# Fitting a minibinder to a helical face of a DUF3429 protein

How does a small protein cover a greasy surface that has charged and polar groups along its edge? That is the problem at this site on a DUF3429 domain-containing protein from Salinivibrio, where helices rich in leucine and aromatic residues run beside arginines, an aspartate and a polar loop. The binder has 93 residues and faces the site with two helices. All structures and outcomes here are model predictions, and none has been checked by experiment.

Target sequence: MPQPDVRSSSADRTMLNLGYLGLLPFAGALGVSWTGLTVFGLAGEQLFITYSAVILSFLSGVLWGNGLDNPPPTSNRYALVLSNVFALLAWGALVKGATPLSLTVSVLTAGYFLVWLTERWIRYRQQKNDQPAGYQTMRDRLTLSVMAFHALLLFAN

Starting binder: DHHKKKSKKLQKAIYTFMIKIADGFQEDTVEDKKDVQKRIKKLKKKIKKAGKNASQEDKDLLASLESLDTNPGGAYSDLEVIKAILRAALAAV

Predicted structure:
């Protein structure tokens, strides 16, 4: 059995596990919002929005990195421009906070949807699969879950 | 007041726009699958024609393309779920 393949699989599993664990703060913040408690002096809605903005900014960085690695210059340009747009959306969400909450949540939802679409569009254009096994499935499930959490926050508030 | 009405109008526009983009991308998802299948077919013919002389690069590319073609309805189905979430959010605004 090749040991280098096992080591590569281990790093891939760590990445996937950490990706899925990233859903926990969303669920936690939603729970804090439903109970009316505060954590660190913040309402659940504030915890949700701030974590959401941080994760969206992180995803914009991943998009930027993917754009640098791909051959077509047009796709690289779009990835670099869009990654900055998404990072600015995340910053704007932090500035606006919950004023009003529903607008901030709607903008963040659009960010997660558009990042996901941009990633898929770039991957299609490169027509290579150099991503770890299970990565695309993880990103799909995370995007669906995160968008559902944002919708649930709208209904709760 | 006018600010609340403008904000709700913008929020509704955001969700409506996303639903329209999802519709368009679902059409593209069907074309993506067809393109990958075409490339697989061409590459299989190239490898078969080359026989013993087939390059390892071509064989590795075929394996990569076949791994991409594992769930032909996945993106379309994902977008159906996303549109349901967006419609629910639109109703909540």

Each mutant is compared with the parent, the best design up to that point. Substitutions are always in the binder.

## Along helix 1

What does Q11M/I21H do?

The modelled interface deteriorates, and the parent stays. Both positions are in helix 1. M11 still lies against target S102 and L103 but cannot make the glutamine's hydrogen bond to S102. I21 rests on target F113, whereas the more polar H21 finds no lasting contact. Either change could contribute.

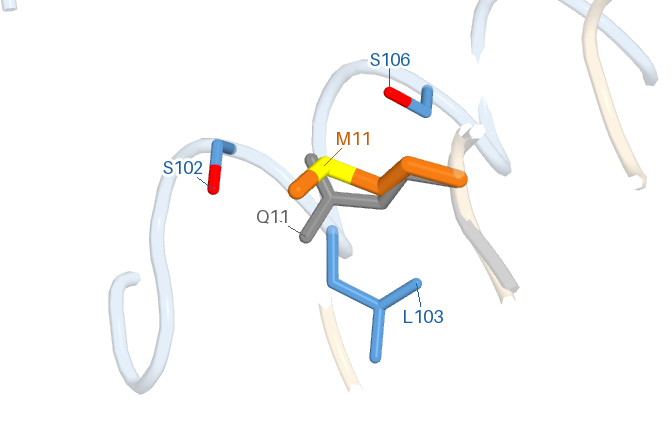
Q11M near target S102, L103 and S106, with the old side chain gray, the new one orange and target residues blue. These views use one predicted model apiece and draw its polar contacts as dashes; the discussion ignores those that don't recur across predictions.

How does Y15V/L65I fare?

It brings a large predicted loss, with no reliable placement on the target. The parent's Y15 lies against target S106 and hydrogen-bonds to it, while L65 in helix 2 only grazes Q127. Valine has neither the ring nor the reach of tyrosine, making Y15V the likelier cause.

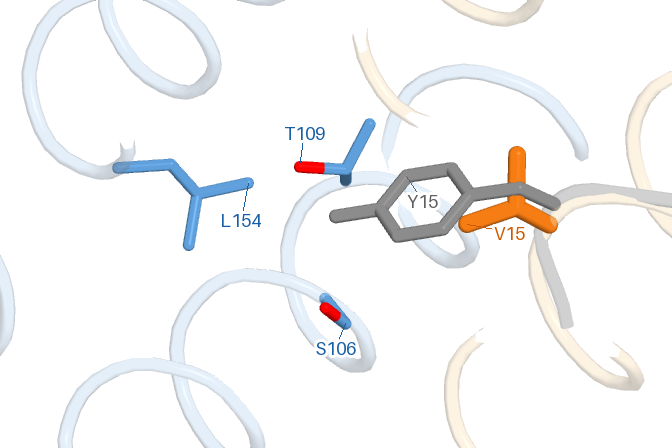
Y15V, placed on the parent's pose, with target S106, T109 and L154.

What about Y15Q/F25H/A75E?

The modelled interface deteriorates sharply, and the binder's position becomes uncertain. Glutamine can hydrogen-bond but lacks the flat surface of Y15. Histidine puts a polar ring where F25 meets target L117, and glutamate adds charge in helix 2, where A75 just reaches R120. Lost nonpolar packing is a plausible explanation.

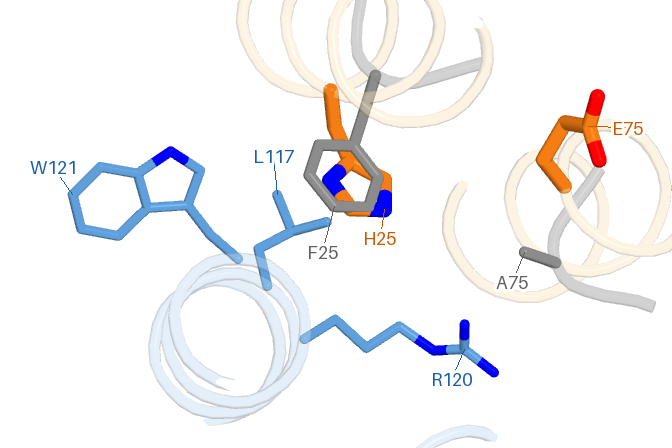
F25H/A75E, placed on the parent's pose, with target L117, R120 and W121.

## The middle of the two helices

What follows from Y15H/D32F/I82M?

Another large predicted loss follows, without a dependable pose. Y15 gives way to a smaller, more polar ring, and D32, next to target Y124, becomes bulky and nonpolar. The branched I82 sits among target F113, W116, L144 and M147, which flexible methionine may fill less snugly. All three mutants that replace Y15 fare badly, though each carries other substitutions.

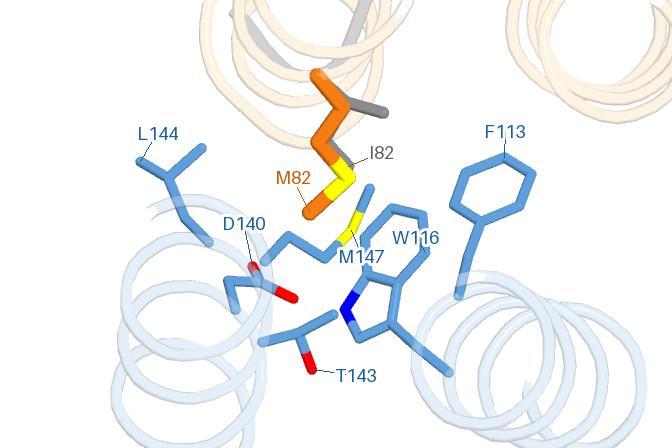
I82M among target F113, W116, L144 and M147.

How does the binder respond to I14N/M18Y/D32E?

Its modelled interface deteriorates severely, leaving no trustworthy arrangement. In the parent, I14 brushes target S106, V107 and A110, and M18 fits against T109, A110 and F113. Asparagine brings polarity to this close-packed stretch, and a rigid tyrosine may not fit where methionine bends. D32E also lengthens the acid beside Y124.

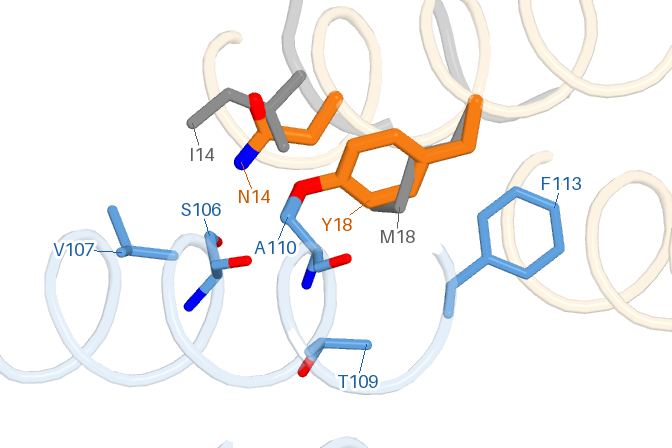
M18Y/I14N beside target S106, V107, T109, A110 and F113.

And S7N/L79N/L86R?

The predicted loss is again large, and no pose is credible. S7 makes only glancing contact with target P100 and L103, but the two helix 2 leucines cover W116 and M147. Placing an amide and a positive charge against those hydrophobic groups probably costs both packing and hydration.

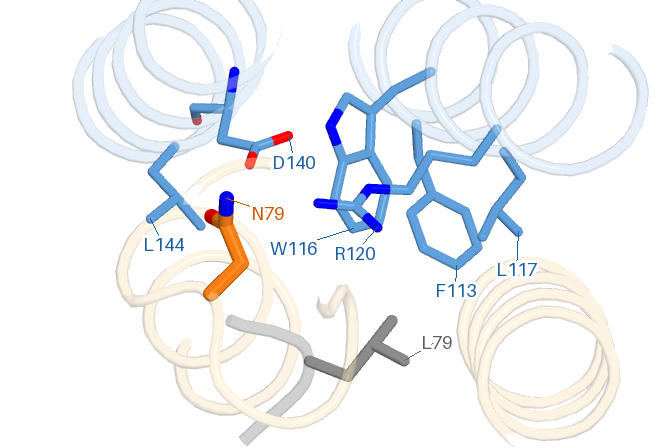
L79N, placed on the parent's pose, near target F113, W116, L117 and R120.

## Around the rim

What comes of D32N/G74D?

The modelled interface improves, and this mutant becomes the parent. N32 keeps the aspartate's contact with target Y124 while shedding its charge. G74 has no stable contact, whereas D74 just reaches R120, and binder P72 now meets Y124. A neutral group by the aromatic ring and an acid near the arginine could both help.

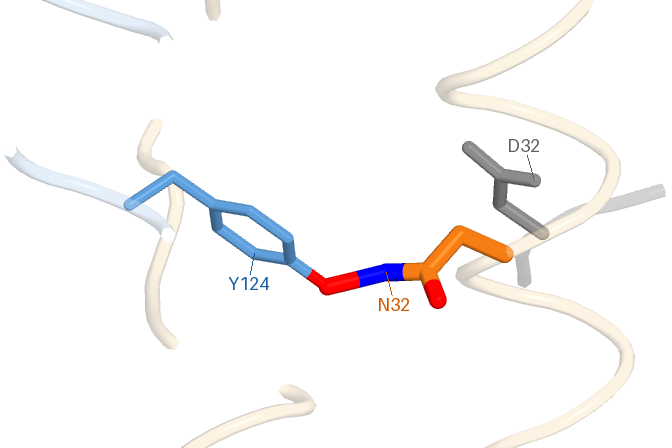
D32N beside target Y124, with the old binder placed on the new pose.

Where does Q11A/V81I lead?

It leads to a predicted gain, and both substitutions are carried forward. A11 still touches target S102 but gives up the hydrogen bond and the L103 contact. I81 offers L144 one more carbon than valine does. Binder S7, I14 and Y15 gain packing against P100, S106 and L154 respectively, while A22 leaves F113 and Y15 loses its hydrogen bond to S106.

The small alanine may let helix 1 settle closer. The result also suggests that neither hydrogen bond is essential, so the earlier losses more likely reflect I21H or the bulk of M11, and removal of the Y15 ring.

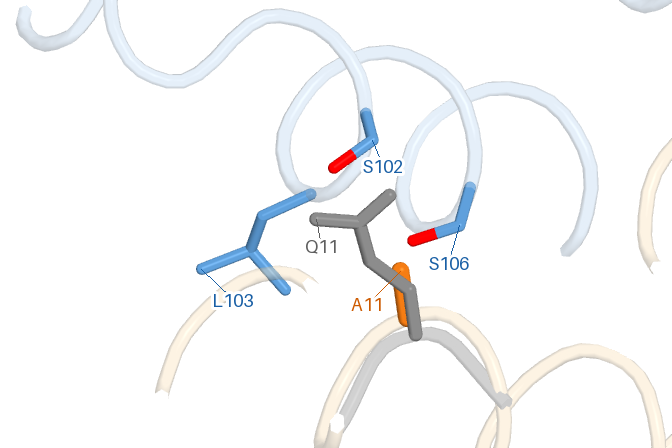
Q11A with target S102, L103 and S106.

What is the effect of S7A/S67N/A75D?

The modelled interface improves, giving a new parent. A7 keeps the serine's contacts with target P100 and L103. In helix 2, N67 hydrogen-bonds to the backbone of N129 and Q131, where S67 has no steady partner, and D75 turns a passing contact with R120 into a salt bridge. These polar links plausibly contribute, although packing shifts too: binder A22 regains F113, F25 reaches R120, M18 trades T109 for L114, and A89 leaves A151.

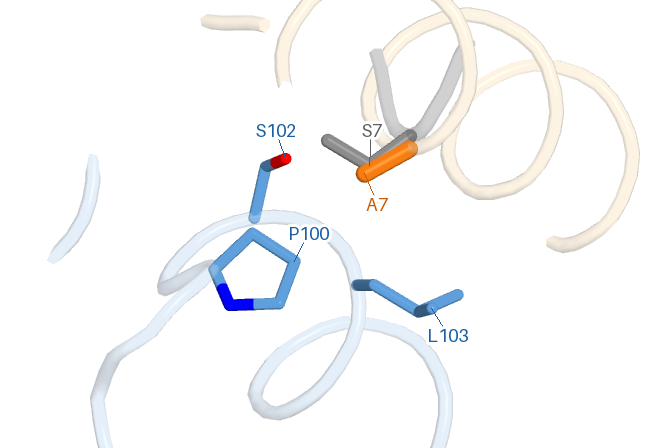
S7A near target P100, S102 and L103.

What does F25M/P72L change?

The modelled interface is about as good as before, so the parent stays. F25 spans target L117, R120 and W121, but M25 holds only L117. L72 meets Y124 instead of the proline's T137, and binder N71 adds a backbone hydrogen bond to Y124, while N32 and A22 lose their contacts. Gains and losses may cancel.

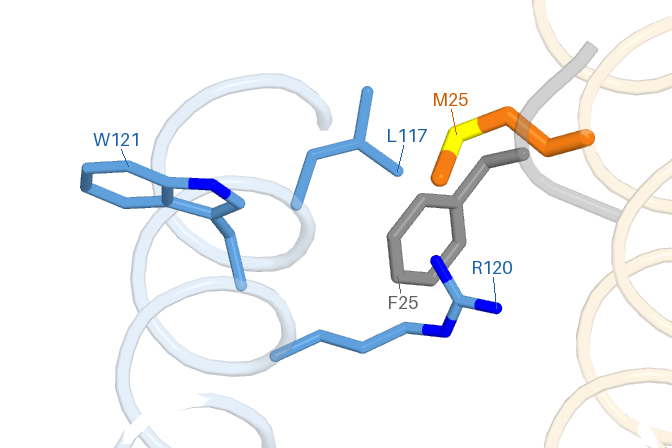
F25M beside target L117, R120 and W121.

## The F113 patch and the charged edge

How does A11G/M18N/I21S turn out?

It gives a large predicted loss, with no convincing pose. The parent's M18 covers target A110, F113 and L114, and I21 also leans on F113. Short polar side chains would probably leave that patch poorly covered. Glycine removes the methyl group facing S102 and may loosen helix 1.

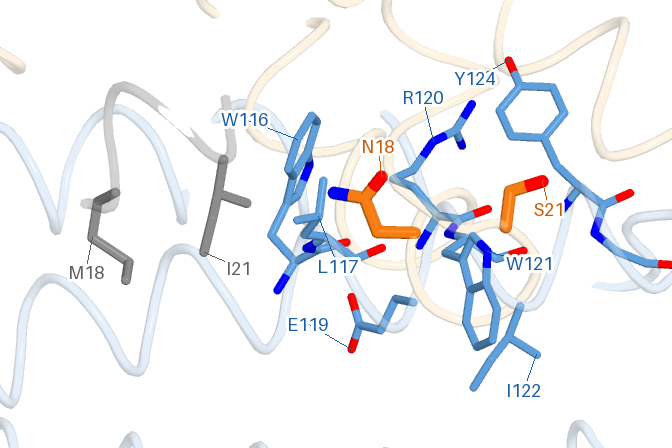
M18N/I21S, placed on the parent's pose, with target W116, L117, R120 and W121.

What happens with A22K/R39E/N67Q?

The modelled interface deteriorates badly, and the binder has no clear position. Lysine puts a long, charged chain where A22 fits against target F113. R39E reverses the charge of a residue that hydrogen-bonds to Q127, and N67Q lengthens the amide that reaches the N129 and Q131 backbone. This mutant cannot separate their effects.

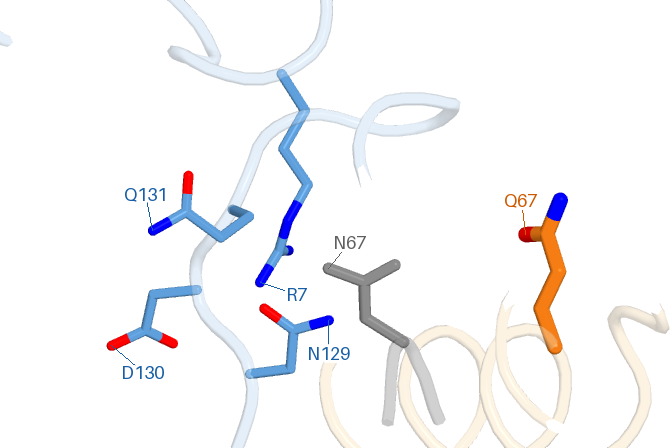
N67Q, placed on the parent's pose, near target N129, D130 and Q131.

What does F17M/P72L/D78N bring?

There is a predicted gain, and the mutant takes over as parent. The parent's D78 rests on target W116 but lies close to the like-charged D140. N78 keeps the W116 contact and hydrogen-bonds to D140, apparently turning repulsion into attraction. L72 again moves from T137 to Y124, and binder D75 adds a salt bridge to R123. Position 17 has no lasting contact with either side chain. D78N offers the clearest rationale, though it is not tested alone.

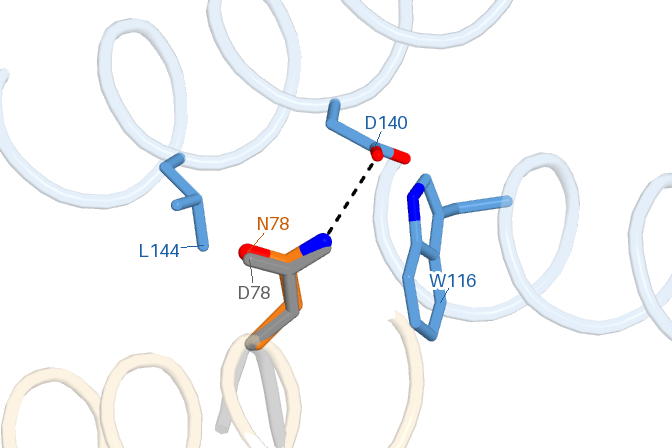
D78N with target W116, D140 and L144.

## The Q127 loop and outlying positions

How does R39E/S64I compare?

The modelled interface holds roughly level, and the parent is kept. R39 in helix 1 hydrogen-bonds to target Q127, and S64 in helix 2 to its backbone. Neither replacement keeps a steady contact, but binder N71 and D75 gain hydrogen bonds to Y124, which may compensate. Tolerance of R39E here suggests that A22K or N67Q drives the earlier loss, although the parent differs.

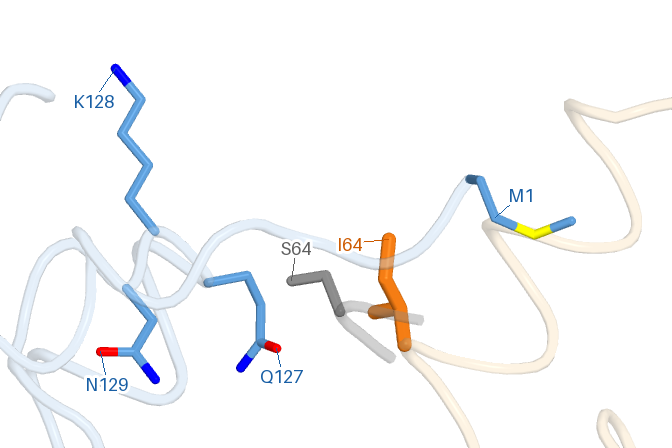
S64I near target Q127, K128 and N129.

What about R39E/L61R/S64I?

Again there is no clear predicted gain or loss, and the parent remains. The same Q127 hydrogen bonds disappear and the same Y124 bonds form. The only addition, L61R in helix 2, has no stable target contact before or after and makes no evident difference.

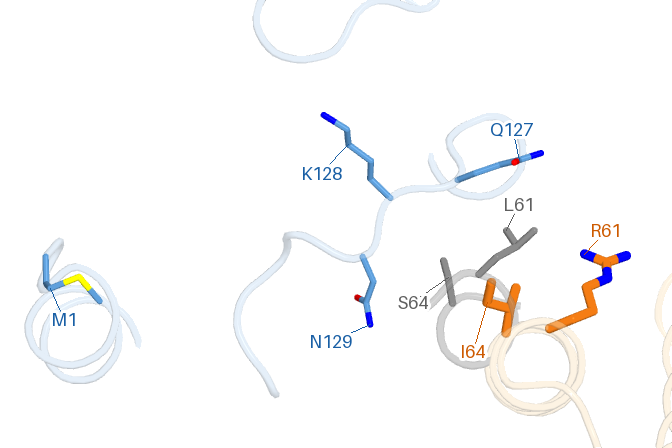
S64I/L61R with target Q127, K128 and N129.

What does G24D/K45A do?

The modelled interface is essentially unchanged, so neither substitution is kept. Neither helix 1 position engages the target in parent or mutant. Binder L72 slips off Y124 at no apparent cost.

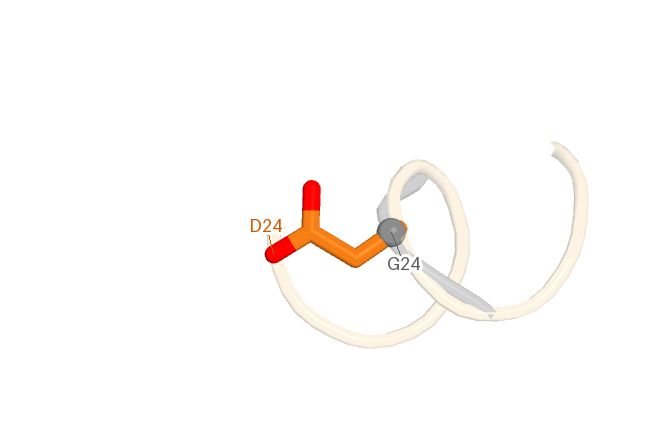
G24D, with no target residue close enough to be drawn.

## The whole interface

The best design is the F17M/P72L/D78N mutant, which carries S7A/Q11A/F17M/D32N/S67N/P72L/G74D/A75D/D78N/V81I relative to the start. It represents a large predicted gain, and its interface is modelled with confidence.

Final binder: DHHKKKAKKLAKAIYTMMIKIADGFQEDTVENKKDVQKRIKKLKKKIKKAGKNASQEDKDLLASLENLDTNLGDDYSNLEIIKAILRAALAAV

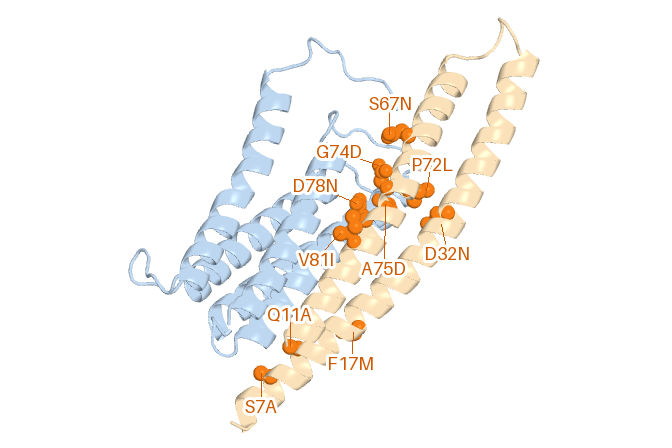
The final complex, with the target pale blue, the binder pale orange and side chains that differ from the start as orange spheres.

What does this target want from a binder?

The predictions favor a continuous hydrophobic center, though every mutant combines substitutions and individual assignments remain inferences. On helix 1, that means the Y15 ring against target S106, T109 and L154, with M18, I21 and a small A22 around F113 and F25 over L117 and W121. On helix 2, aliphatic L79, I81, I82, I85 and L86 cover W116, L144 and M147. Alanines at 7 and 11 suit the end near P100 and S102.

At the rim, the predictions favor matched polarity: an aspartate at binder position 75 for target R120 and R123, a neutral amide at 78 for D140, and another at 32 beside Y124. The hydrogen bonds to Q127 appear replaceable. They disfavor polar or charged side chains in the hydrophobic center, removal of the Y15 ring, and an acid facing D140.